User: The target is a bacterial ANTAR domain-containing protein.

Target sequence: MTAAVDRDYAARWEVDGARGHADTMCCLIDSATEHLDGAQRTCAEAILDRARLVLADLDRLAEVLR

Starting binder: MSKPSKAARKLLKSLKNAAENQLKLSEETGDENSPVYKLLKELLKVLEELEKSGLFSEDSEEILKIAEEIEKKEEERKEEIKKRLN

All structures, and all verdicts on whether a change helps, harms or preserves binding, are computed rather than measured.

What does F56W do in the binder's loop?

Expert: Phe56 has no contacts that can be trusted, because the starting binder, our first reference, has no reliable position on the target. The change ranks about the same. With the larger tryptophan ring, placement remains uncertain.

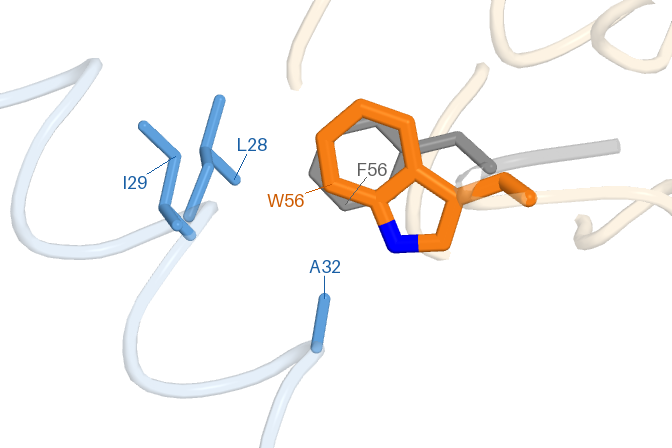
F56W is shown with the old side chain in gray, the new one in orange, and target Leu28, Ile29 and Ala32 in blue. The close-ups each come from a single predicted structure, whose polar contacts are dashed; only those that persist from model to model count as bonds in the text.

User: And L43W, in helix 2?

Expert: The partners of Leu43 are likewise unknown. The ranking hardly moves, and the tryptophan variant still has no settled binding mode.

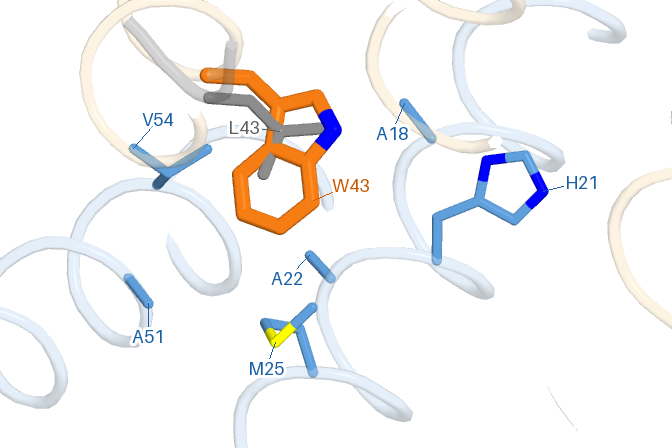
L43W is shown with target residues including His21, Ala22 and Met25.

User: What about K73F, in helix 3?

Expert: Lys73 cannot be placed against the target with confidence. Predicted binding is essentially unchanged. Phe73 finds no consistent partner, which may be why its ring adds nothing.

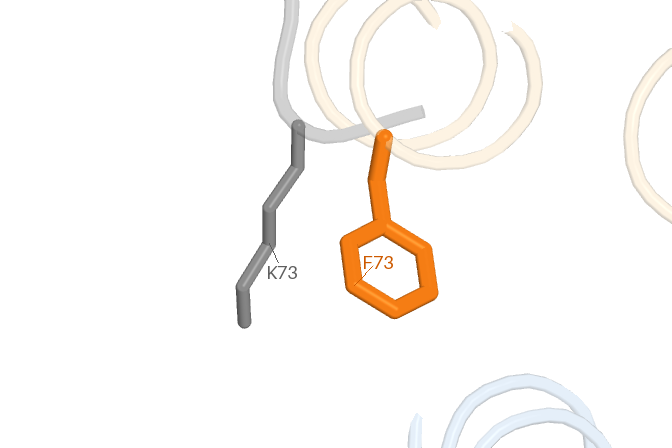
K73F is shown with the old binder overlaid on the new pose and no target residue near enough to draw.

User: Back in the loop, how does F56K fare?

Expert: The contacts of Phe56 are still unresolved. This step ranks worse. The lysine variant has no dependable placement either, so contacts cannot explain the result, though the tolerance of tryptophan suggests a preference for a hydrophobic ring over a charge.

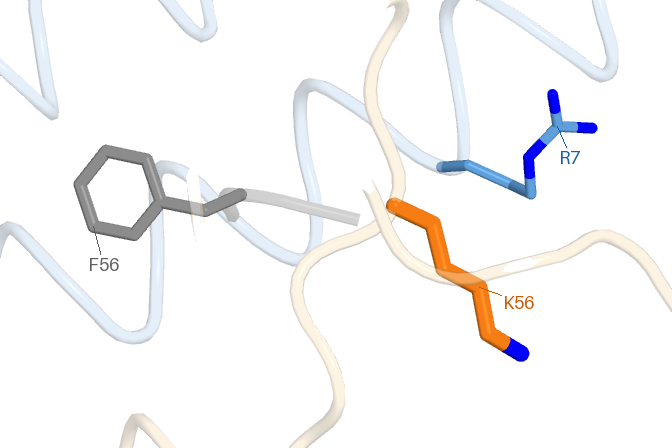
F56K is shown with target Arg7, the old binder overlaid on the new pose.

User: What happens with E74F, in helix 3?

Expert: Glu74 has no assignable partner. The variant ranks level with the reference. Phe74 rests against target Thr24, apparently to little effect, and the starting sequence remains the reference.

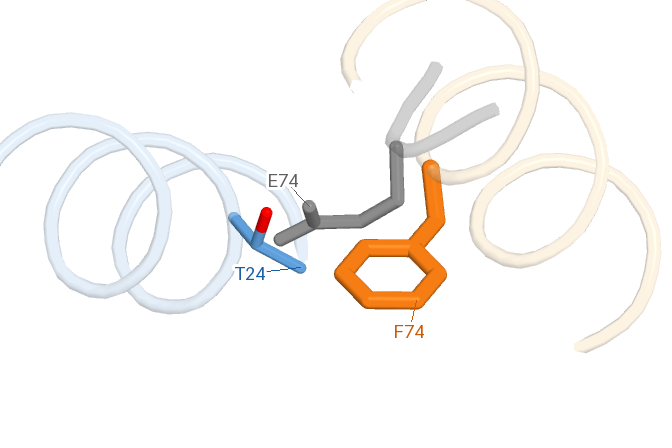
E74F is shown with target Thr24, the old binder overlaid on the new pose.

User: And L55V, in the loop?

Expert: What Leu55 touches is uncertain at this stage. Shortening it to valine makes no appreciable difference to the ranking, and the binder's position stays in doubt.

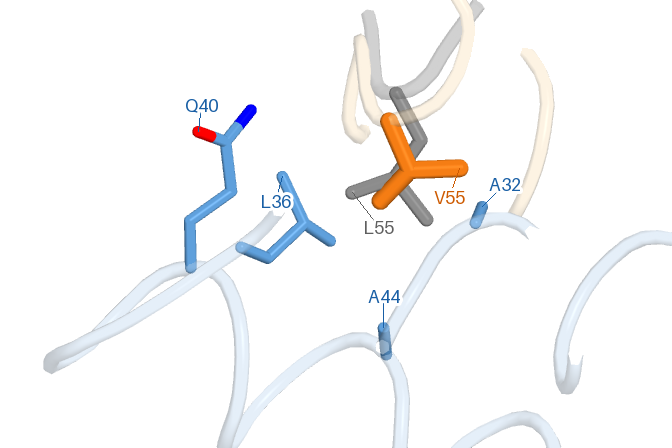
L55V is shown with target Ala32, Leu36, Gln40 and Ala44.

User: What does S26I do in helix 1?

Expert: Ser26 has no reliable contacts to compare. The change is predicted to boost binding. Ile26 lies against target Glu14, and the binder now has a defined position. Isoleucine may cover the carbon stretch of the glutamate side chain, and it also tends to suit a helix better than serine does. S26I is carried forward in the new reference.

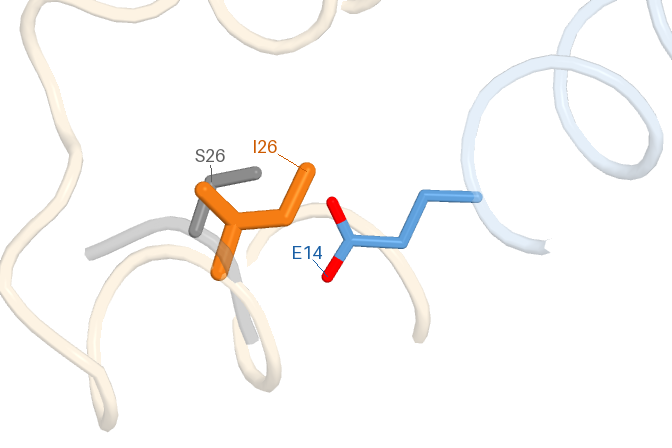
S26I is shown with target Glu14.

User: How about L15I, in the same helix?

Expert: Leu15 sits against target His21 and Thr24. The ranking holds steady, so leucine stays. Ile15 keeps both partners, as might be expected of an isomer. Elsewhere, binder Glu42 loses its salt bridge to target Arg50 and its contact with target Val54, and binder Ile81 leaves target Trp13, all without evident net cost.

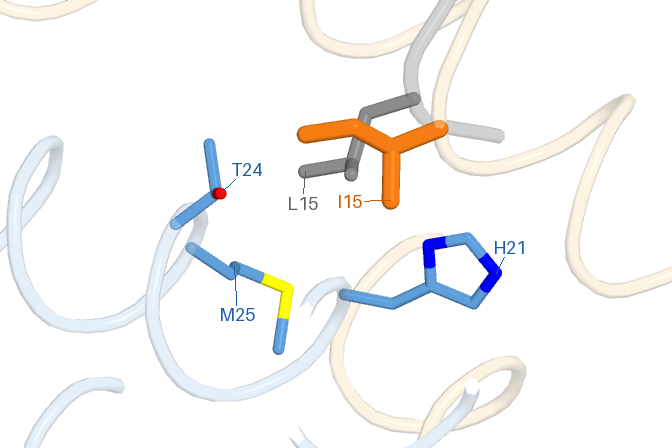
L15I is shown with target His21, Thr24 and Met25.

User: What comes of L39T, in helix 2?

Expert: Leu39 leans on target Asp57 and Leu58. The modelled interface deteriorates, and the change is dropped. With threonine, the binder's placement becomes uncertain again. A shorter, more polar side chain probably cannot supply the hydrophobic contact that helps seat this helix.

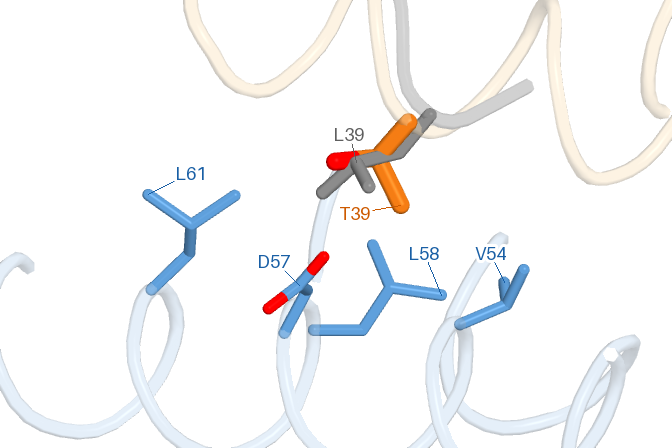
L39T is shown with target Val54, Asp57, Leu58 and Leu61.

User: And I70Y, in helix 3?

Expert: Ile70 touches target Thr24. This step ranks far better. Tyr70 keeps that contact while also lying against target His21 and hydrogen bonding to it. In addition, binder Gln22 gains a hydrogen bond to target Glu14, and binder Arg77 meets target Gly17. Tyrosine likely suits this partly polar patch because it offers both a broad ring and a hydroxyl. The reference becomes S26I/I70Y.

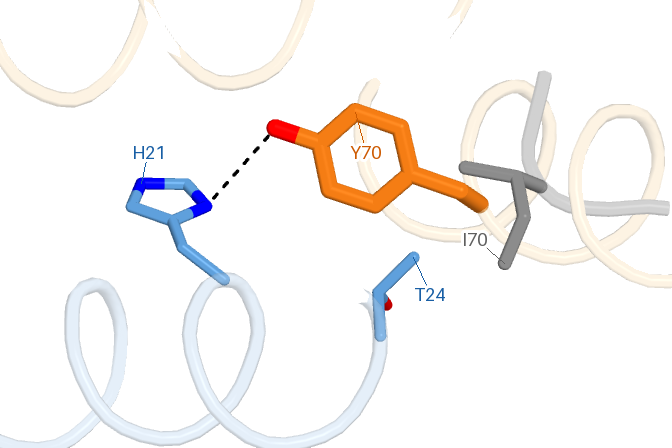
I70Y is shown with target His21 and Thr24, the old binder overlaid on the new pose.

User: How does V36Y fare in helix 2?

Expert: Val36 contacts target Glu14 and Val15. The change is predicted to diminish binding, so valine stays. Tyr36 keeps those partners, hydrogen bonds to the backbone of target Glu14, and reaches target Ala18, Leu58 and Leu61. However, binder Pro35 loses target Leu61, and binder Leu40 loses target Ala18. The ring may win its contacts by crowding out its own neighbours.

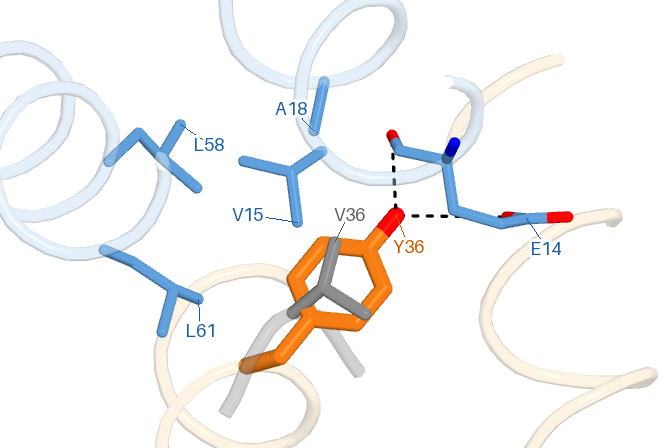
V36Y is shown with target Glu14, Val15, Ala18, Leu58 and Leu61.

User: What about E49L, further along that helix?

Expert: Glu49 forms a salt bridge with target Arg50. Predicted binding is about the same, and the reference stands. Leu49 only grazes target Ile47 and Arg50. The salt bridge may be worth little, or the faint hydrophobic contact may offset its loss.

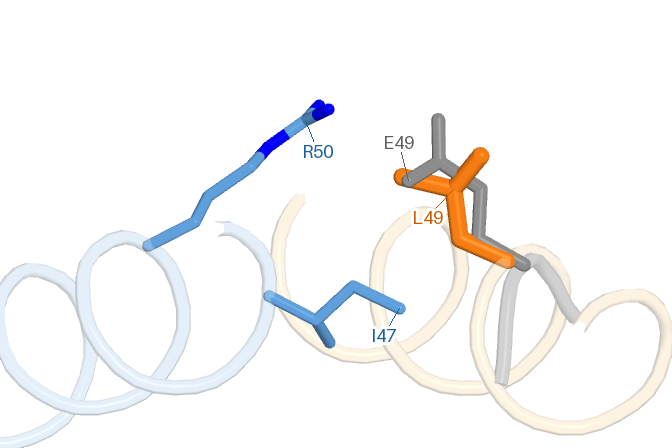
E49L is shown with target Ile47 and Arg50.

User: What does I81Y do in helix 3?

Expert: Ile81 rests on target Trp13. With this change, the modelled interface improves. Tyr81 spans target Tyr9 and Trp13, plausibly because a longer, flat side chain fits this aromatic patch. Binder Glu49 and Leu50 also gain contact with target Ile47 and Met25, respectively, and the backbone of binder Arg77 hydrogen bonds to target Trp13, so some of the benefit may arise elsewhere. The reference is now S26I/I70Y/I81Y.

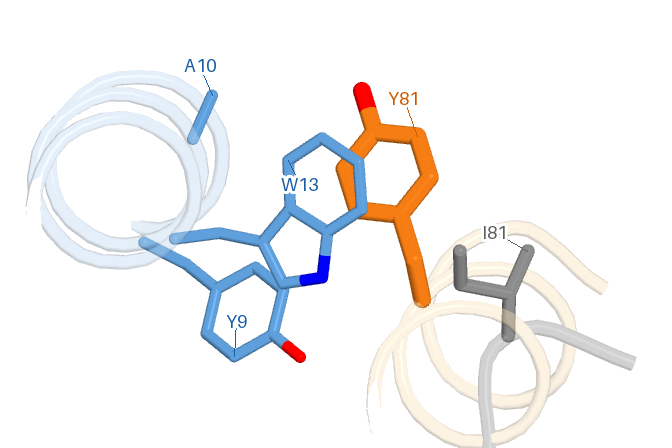
I81Y is shown with target Tyr9, Ala10 and Trp13.

User: And L55I, in the loop?

Expert: Leu55 now nestles against target Leu36, Gln40 and Ala44. The variant ranks alongside the reference and is not kept. Ile55 gives up target Gln40 but holds the others, while the backbone of binder Gly54 gains a hydrogen bond to that glutamine. This looks like an even trade.

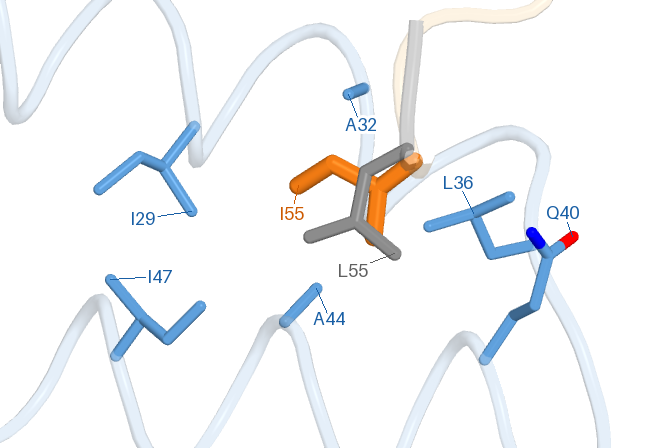
L55I is shown with target residues including Leu36, Gln40 and Ala44.

User: What happens with Q22Y, in helix 1?

Expert: Gln22 hydrogen bonds to target His21 and to both the backbone and side chain of target Glu14. The step ranks far worse, so glutamine stays. Tyr22 presses against target Gly17 and His21 without making those bonds, and their loss is the likeliest cause.

Other contacts shift too. Binder Leu15 parts from target Met25, binder Glu49 from target Ile47, and the backbone of binder Arg77 from target Trp13. That arginine gains a salt bridge to target Asp16, and binder Leu25 and Val36 reach target Glu14 and Leu61, respectively, but these gains do not appear to compensate.

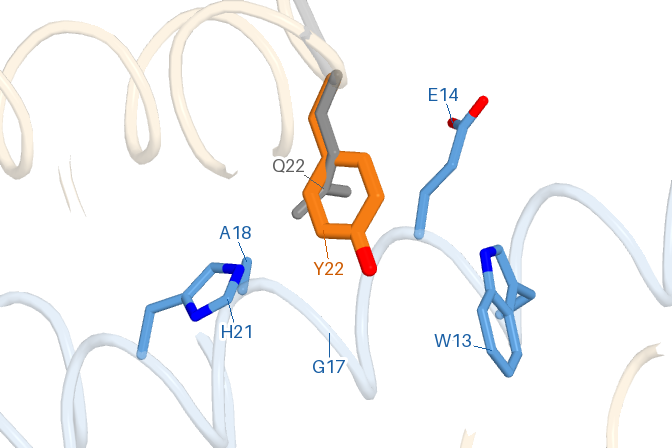
Q22Y is shown with target residues including Glu14, Gly17 and His21.

User: How about L40T, in helix 2?

Expert: Leu40 sits against target Ala18. The modelled interface is about as good as before, and the reference is unchanged. Thr40 just brushes that alanine, and binder Leu15 loses target Met25. Position 40 seems less demanding than position 39, where the same substitution ranks worse.

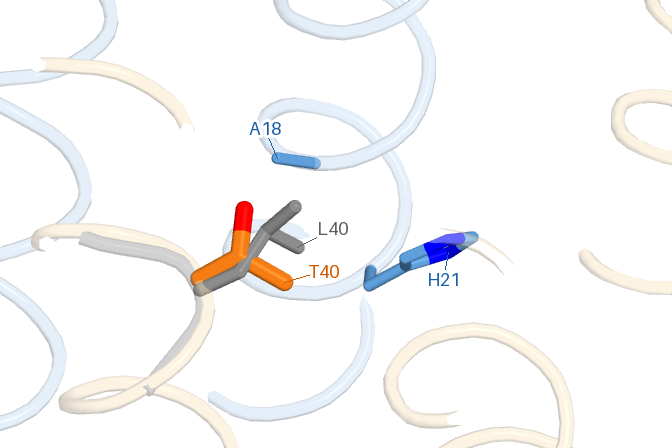
L40T is shown with target Ala18 and His21.

User: Which design ranks best overall?

Expert: S26I/I70Y/I81Y ranks far better than the start, and its interface is confidently predicted.

Its sequence is: MSKPSKAARKLLKSLKNAAENQLKLIEETGDENSPVYKLLKELLKVLEELEKSGLFSEDSEEILKIAEEYEKKEEERKEEYKKRLN

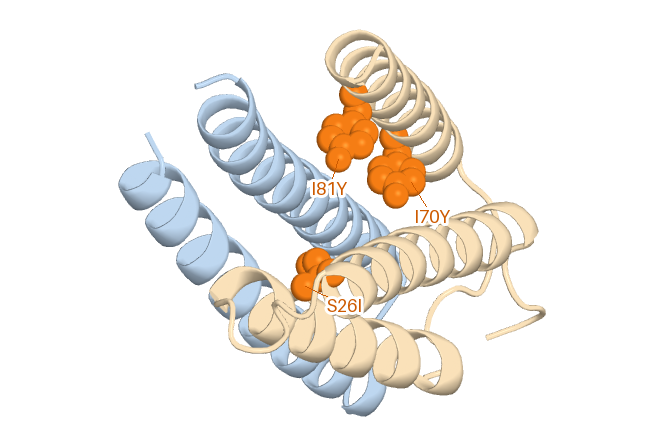
The whole complex is shown with the target in pale blue, the binder in pale orange, and binder Ile26, Tyr70 and Tyr81 as orange spheres.

User: What does this target want from a binder?

Expert: The predictions favor hydrogen bonding around target Glu14 and His21, supplied by binder Gln22 and Tyr70, the positions with the largest effects. They also favor an aromatic ring at binder position 81 against target Tyr9 and Trp13, isoleucine over serine at binder position 26, and leucine at binder position 39 beside target Asp57 and Leu58.

In the model, binder Leu15, Leu43, Val46, Leu47 and Leu50 cover target Met25, while binder Leu11, Leu12, Phe56 and Ile63 cover target Leu28. This suggests keeping them hydrophobic, although most are not varied here. Binder positions 15, 40, 49 and 55 tolerate the changes tried, without gain.

On the binder, the predictions argue against lysine at 56, threonine at 39, and tyrosine at 22 or 36. A large ring appears to help where it extends an existing contact, and to hurt where it removes hydrogen bonds or displaces its neighbours.